# Designing a minibinder against a SnoaL-like protein

The target is a SnoaL-like protein from Yoonia sediminilitoris.

Target sequence: MIYQGLLDRLTDAYNAGDFLAFQQHIRLPHEITTPDESFVIQTVDEMKKVFQRHLDYSKQIGMNIYHRRCLEAQFLEGCCIKGTHVSRLMRDAVQLTPPFEVECMMHRIEGQWLLSSAFNRAKRNSSVRHALRAVQQQGSEQPDKGTNSPTAKET

Starting minibinder: SVIIEDGDVRVEIGDDSVVVTSSDPNAALRLEIEDGEVDVEFLNPPNNPDFEIEYVSDHRWLITVGGRRVTINISEEDGKPKFDVTIEDAN

Co-folded model of the target and the binder:
């Protein structure tokens, strides 16, 4: 199954801490959203920061098994797959955080399936959101195009 | 806020959070509730953390640290989170 296969390759790269392998499966720009927020990863540097913070958070809470299982997936027109999966951060058989569902789009580009967007159904408490907060808090790189500011200007 | 202590283990209970420390008072595990969802993170994580976390359910978390088991039960009162925390030997 293509959806689960791409998840497994991403998961293997994540567990190995292998960013180069990880980035081969991601299309840029890559949109990550929750019900309350959205963030677009536009550069490889941004992707690496998110990847590393996500891995750091997971290890800090004691994760040794990252489990992702496709719930459903379907082909859409234009060489696209839309699906959902459930993610679990585990220490052996013990859950470390509540499981969370993610809806993803995947596209076939130049003969390869790439993850193109992710919608996290949990409002704020996914490991991905912790990684995004850390990137948003890290300071002041001067982007060449000025597009790295999140739209988090709320009262 | 309410503070509970047993040995080196200290638990501070706030309005929407619980903070657990042990022998290193600068390294803390924080459990926080926002909009009915629970989040867990380390604050100033140590090089060798001795915290073990278990999510039992949305209403029950276990934290093992310093030879103690901290049980955090979460309920709701008047639309606000309520924490019942106990500390016992981990055995």
């Amino acid at each position: 199954m293509i959806y689960q296969g791409l998840l497994d390759r991403l998961t293997d790269a994540y567990n190995a801490g292998d960013f180069l392998a990880f980035q081969q499966h991601i299309r840029l720009p890559h949109e990550i959203t929750t019900p309350d927020e959205s963030f677009v990863i536009q550069t490889v540097d941004e992707m690496k920061k998110v990847f590393q913070r996500h891995l750091d958070y997971s290890k800090q809470i004691g994760m040794n098994i990252y489990h992702r299982r496709c719930l459903e997936a379907q082909f859409l027109e234009g060489c696209c797959i839309k699906g959902t999966h459930v993610s679990r951060l585990m220490r052996d058989a013990v859950q470390l955080t509540p499981p969370f569902e993610v809806e993803c789009m995947m596209h076939r580009i130049e003969g390869q399936w790439l993850l193109s967007s992710a919608f996290n159904r949990a409002k704020r408490n996914s490991s991905v959101r912790h990684a995004l907060r850390a990137v948003q808090q890290q300071g002041s790189e001067q982007p060449d195009k000025g597009t790295n500011s999140p739209t988090a200007k709320e009262t | 806020s309410v503070i509970i202590e047993d040995g080196d283990v200290r638990v501070e209970i706030g309005d929407d959070s619980v903070v657990v420390t042990s022998s290193d008072p600068n390294a803390a595990l924080r459990l926080e509730i926002e909009d009915g969802e629970v989040d867990v993170e380390f604050l100033n994580p140590p090089n060798n953390p001795d915290f073990e976390i278990e999510y039992v359910s949305d209403h029950r978390w276990l934290i093992t640290v310093g030879g103690r088991r901290v049980t955090i039960n979460i309920s709701e009162e008047d639309g606000k989170p309520k924490f019942d925390v106990t500390i016992e030997d981990a055995n």

Every structure and binding effect here is a computational prediction, not a measurement.

## The aromatic contacts

The first mutant is F42Q+Y55H. On binder strand 5, F42 rests against target Q60; on strand 6, Y55 lies along the target's Q95–P99 loop, hydrogen-bonding backbone to backbone with Q95. According to the prediction, this variant binds far worse than the starting design. The model cannot place it reliably, perhaps because two large aromatics have become smaller and more polar.

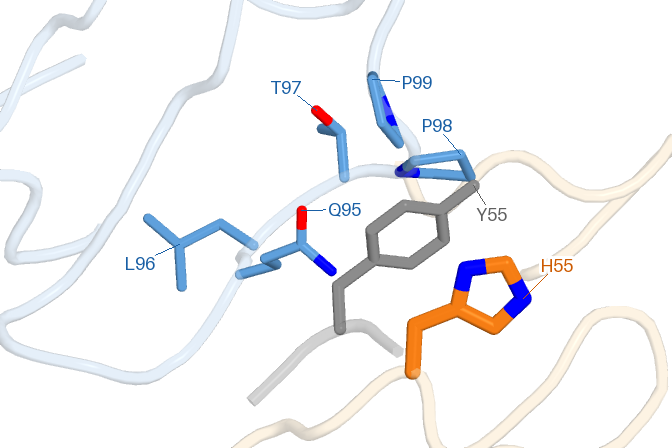
Y55H beside target Q95–P99, with the old side chain gray, the new one orange and target residues blue. The close-ups each come from a single predicted structure, whose polar contacts are dashed; the description keeps to bonds found in a majority of the models.

E37D+Y55T changes the same tyrosine along with strand 5's E37, which touches target A122 and K123 and hydrogen-bonds to the K123 and R124 backbone. Predicted affinity drops steeply. Again no dependable pose emerges; both replacements may be too short to reach their partners.

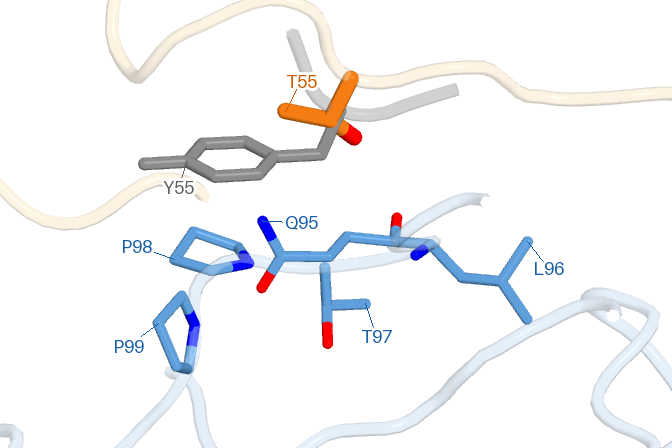
Y55T, overlaid on the earlier pose, with target Q95–P99.

## Strand 5 and its neighbours

D39I+F42R replaces the binder residues touching target N125 and Q60. For this binder, the pair is predicted to hinder binding. I39 only grazes target S126 and R129, while R42 keeps the Q60 contact and hydrogen-bonds to its backbone. Binder E34 gains a salt bridge to R129, but losing an acid beside this arginine-rich helix may cost more.

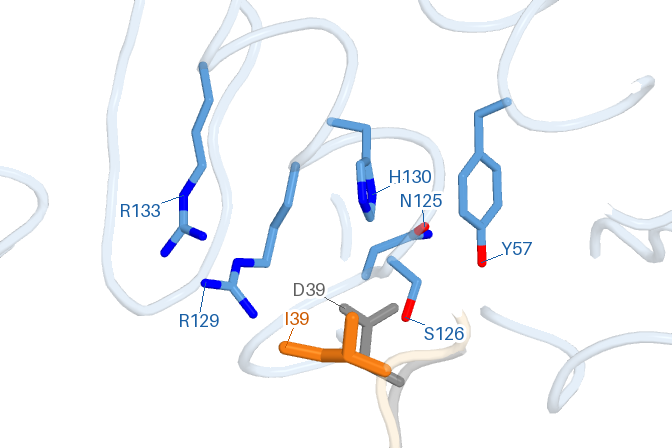
D39I with target Y57, N125, S126, R129, H130 and R133.

E34I+V40A alters strand 4's E34, which salt-bridges target R124, and strand 5's V40, whose backbone bonds to target Y57. The model has this variant binding better than the start, making it the current lead. I34 still touches R124, without the salt bridge. A40's backbone now bonds to target S126, binder E41 settles against S126, and binder F42 trades Q60 for contact and a backbone bond with Y57. The smaller alanine may let the strand reseat, though neither substitution is tested alone.

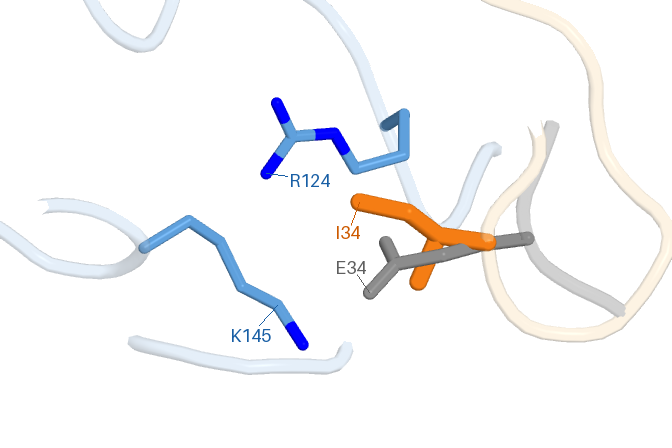
E34I with target R124 and K145, the old binder overlaid on the new pose.

Next is F42Y+E54M. Binder F42 now sits against target Y57 and I61, and strand 6's E54 against V94. Computed affinity falls far below the current lead's. Both new residues keep those contacts, but the pose shifts, breaking the links from binder E37, A40 and E41 to target R124, S126 and R129. The local contacts don't explain the shift.

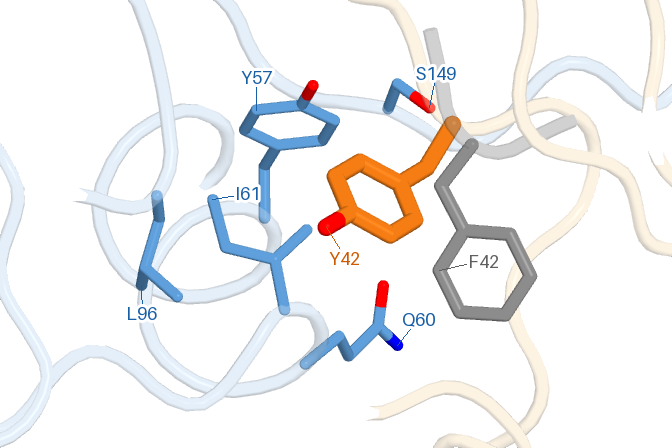
F42Y with target Y57, Q60, I61 and L96.

E37M+E52L removes the glutamate bonded to the target's K123–R124 backbone and a strand 6 glutamate that skims target R91. The pair is expected to weaken binding. L52 leans on R91, but M37 finds no lasting partner, plausibly because methionine is a poor hydrogen-bond acceptor. Binder F42 also loses target Y57, and P49 loses Q60.

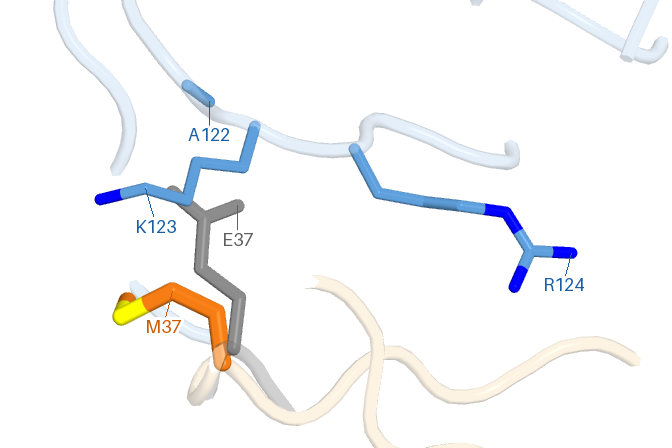
E37M with target A122, K123 and R124.

A40V+I53G restores valine where the binder's backbone meets target S126 and strips strand 6's I53, which touches target I61 and makes a backbone bond to R91. This variant is predicted to bind much worse than the current lead. V40 keeps its bond and reaches target T97, and binder E52 gains a salt bridge to R91, but G53 merely brushes V94–L96. Glycine probably forfeits hydrophobic contact and loosens the strand.

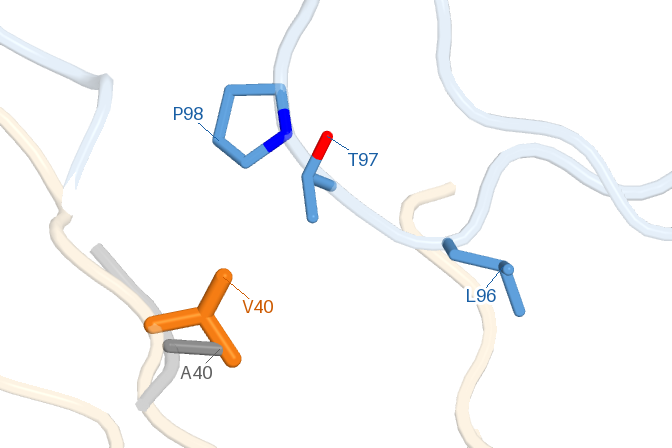
A40V with target L96, T97 and P98.

## Loops and margins

R30A+P49E pairs a strand 4 arginine lacking any consistent target contact with a loop proline that touches target Q60. Modelled affinity goes down. Neither new residue engages the target, and binder F42 slips off Y57, although binder I53 picks up L96. Proline's rigidity may help hold this loop in place.

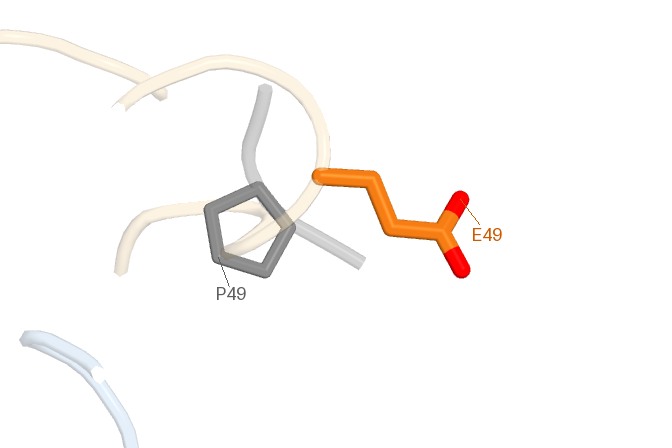
P49E, the old binder overlaid on the new pose, with no target residue close enough to draw.

R30F+E37Q changes that arginine again and neutralizes the glutamate bonded to the target's K123–R124 backbone. The prediction is that this severely hinders binding. Neither replacement holds on to the target, and the contacts with its Y57 and Q60 fade. Glutamine is nearly glutamate's shape, so the negative charge may matter here.

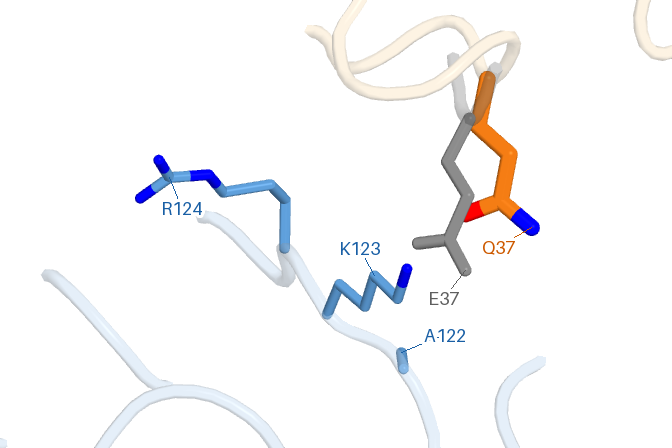
E37Q with target A122, K123 and R124.

D35S+E54I changes a loop aspartate that grazes target K123 and the glutamate against target V94. According to the prediction, the variant binds far worse than the current lead. Its placement is too uncertain to reveal why, though it sheds two acids near basic target residues.

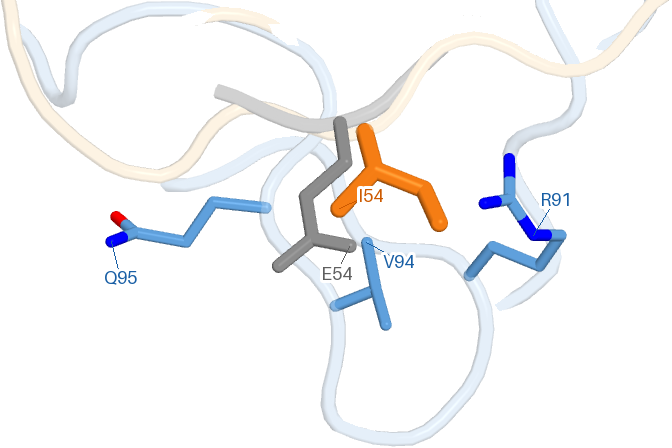
E54I, overlaid on the earlier pose, with target R91, V94 and Q95.

## The acids along strand 5

In D39N+Y55R, the outgoing aspartate rests against target R124, and the tyrosine against Q95 and T97–P99. Expected affinity plunges. No trustworthy pose results. Like histidine and threonine, arginine may be a poor substitute for tyrosine's broad ring against the prolines.

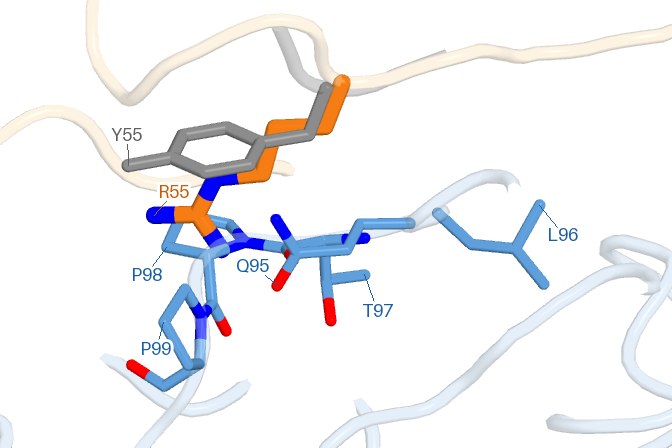
Y55R, overlaid on the earlier pose, with target Q95–P99.

A28R+D39S changes a strand 4 alanine with no regular target partner and the aspartate beside target R124. For this binder, the pair is computed to impair binding. R28 adds no stable contact, S39 scarcely reaches R124, and binder E37 loses its bond to that residue's backbone. The more positive binder may suit this basic patch less well.

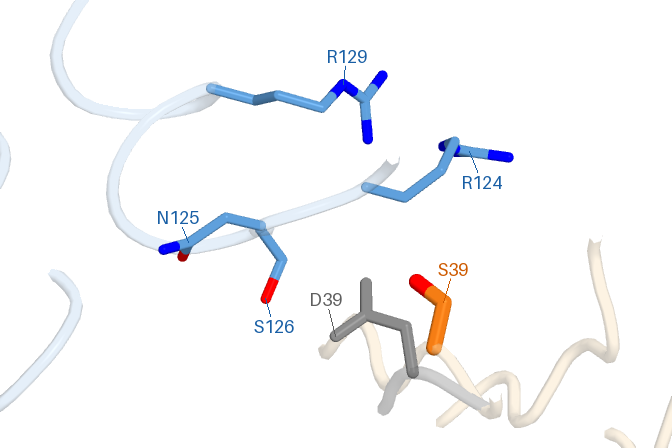
D39S with target R124, N125, S126 and R129.

D39L+L43E swaps that same aspartate and a strand 5 leucine with no persistent target contact. The model expects weaker binding than the current lead's. L39 touches target R124 and S126, E43 finds no partner, and binder F42 and P49 lose Y57 and Q60. Hydrophobic contact at 39 may not make up for the charge.

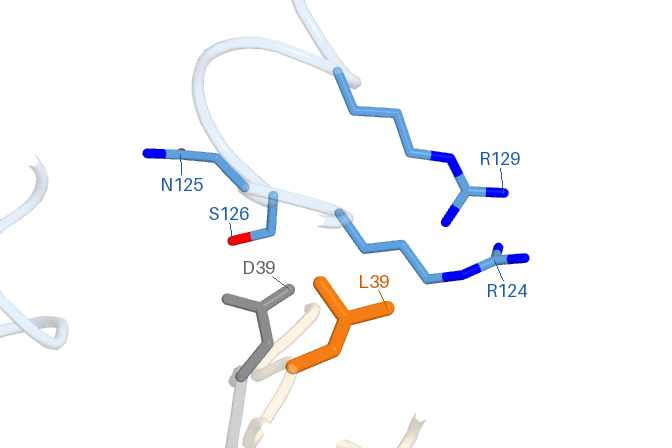
D39L with target R124, N125, S126 and R129.

D39V+E41Q neutralizes both D39 and E41, which touches target S126, hydrogen-bonds to H130 and salt-bridges R129 and R133. Predicted affinity falls sharply. The model settles on no clear pose, consistent with these acids anchoring the strand to the target's basic helix.

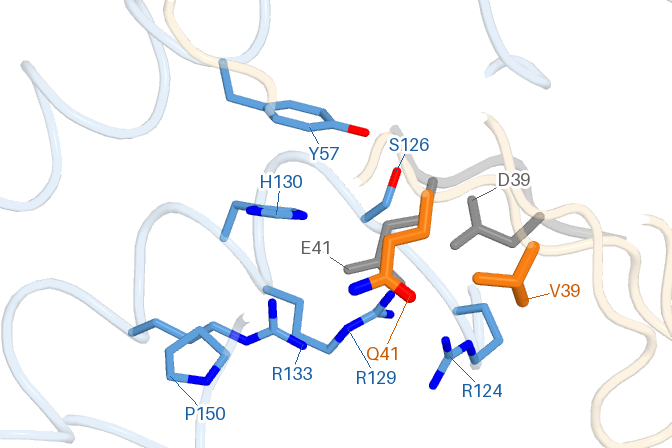
D39V+E41Q, overlaid on the earlier pose, with target R124, S126, R129, H130 and R133.

E41I+D58M replaces that well-connected glutamate and a loop aspartate that skims target P98. The pair is predicted to hinder binding greatly. I41 only brushes S126, M58 drifts out of contact, and the pose shifts. The lost salt bridges are the likeliest cause.

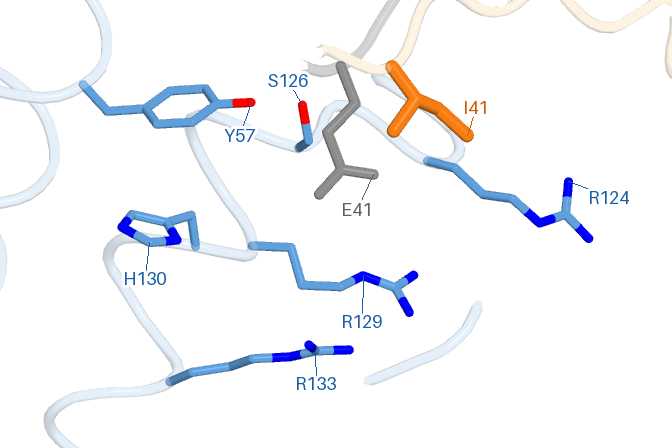
E41I with target Y57, R124, S126, R129, H130 and R133.

## Around target R124 and P98

I34E+V38Q returns glutamate to the binder position touching target R124 and changes a strand 5 valine that grazes target P98. According to the prediction, this variant binds better than the current lead, and it takes over. E34 regains its salt bridge to R124, while Q38 still only grazes P98 and binder Y55 loses P99. The salt bridge is a plausible reason, though Q38 may contribute. It also hints that V40A drove the earlier gain.

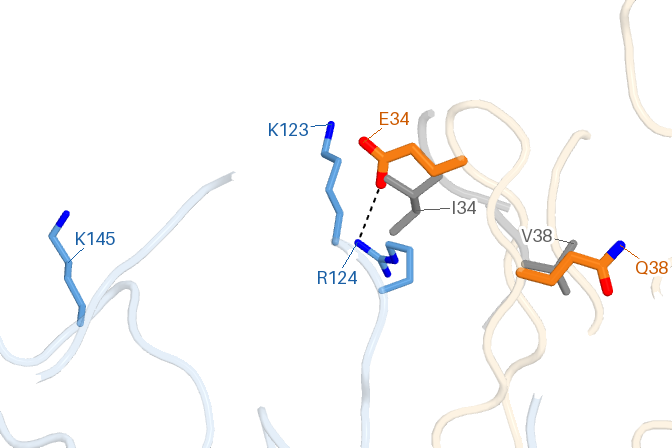
I34E+V38Q with target K123, R124 and K145.

## What the target wants

The best design overall carries V38Q+V40A, with E34 back as it began. It has a confidently modelled interface and is predicted to bind far better than the start.

Final sequence: SVIIEDGDVRVEIGDDSVVVTSSDPNAALRLEIEDGEQDAEFLNPPNNPDFEIEYVSDHRWLITVGGRRVTINISEEDGKPKFDVTIEDAN

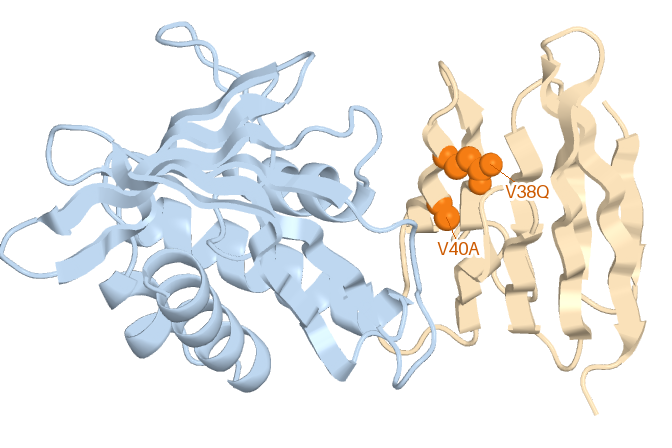
The final complex, with the target pale blue, the binder pale orange and side chains that differ from the start as orange spheres.

The predictions favor acids facing the target's basic K123–R133 stretch: binder E32 and E34 at R124, D35 at K123, E37 at the K123 backbone, D39 at R124 and S126, and E41 at H130 and R133. Between the last two, they favor a small alanine at 40, its backbone bonded to S126.

Elsewhere they favor rings and hydrophobic bulk: binder F42 against target Y57 and I61, I53 against I61, P49 against Q60, and Y55 along Q95–P98. Binder E54, beside V94, is also worth keeping.

Substitutions always came in pairs, so single-position lessons are inferences. Still, the predictions argue against neutralizing E37, D39 or E41, shortening E37, putting glycine at 53, or replacing F42 or Y55, even with similar side chains.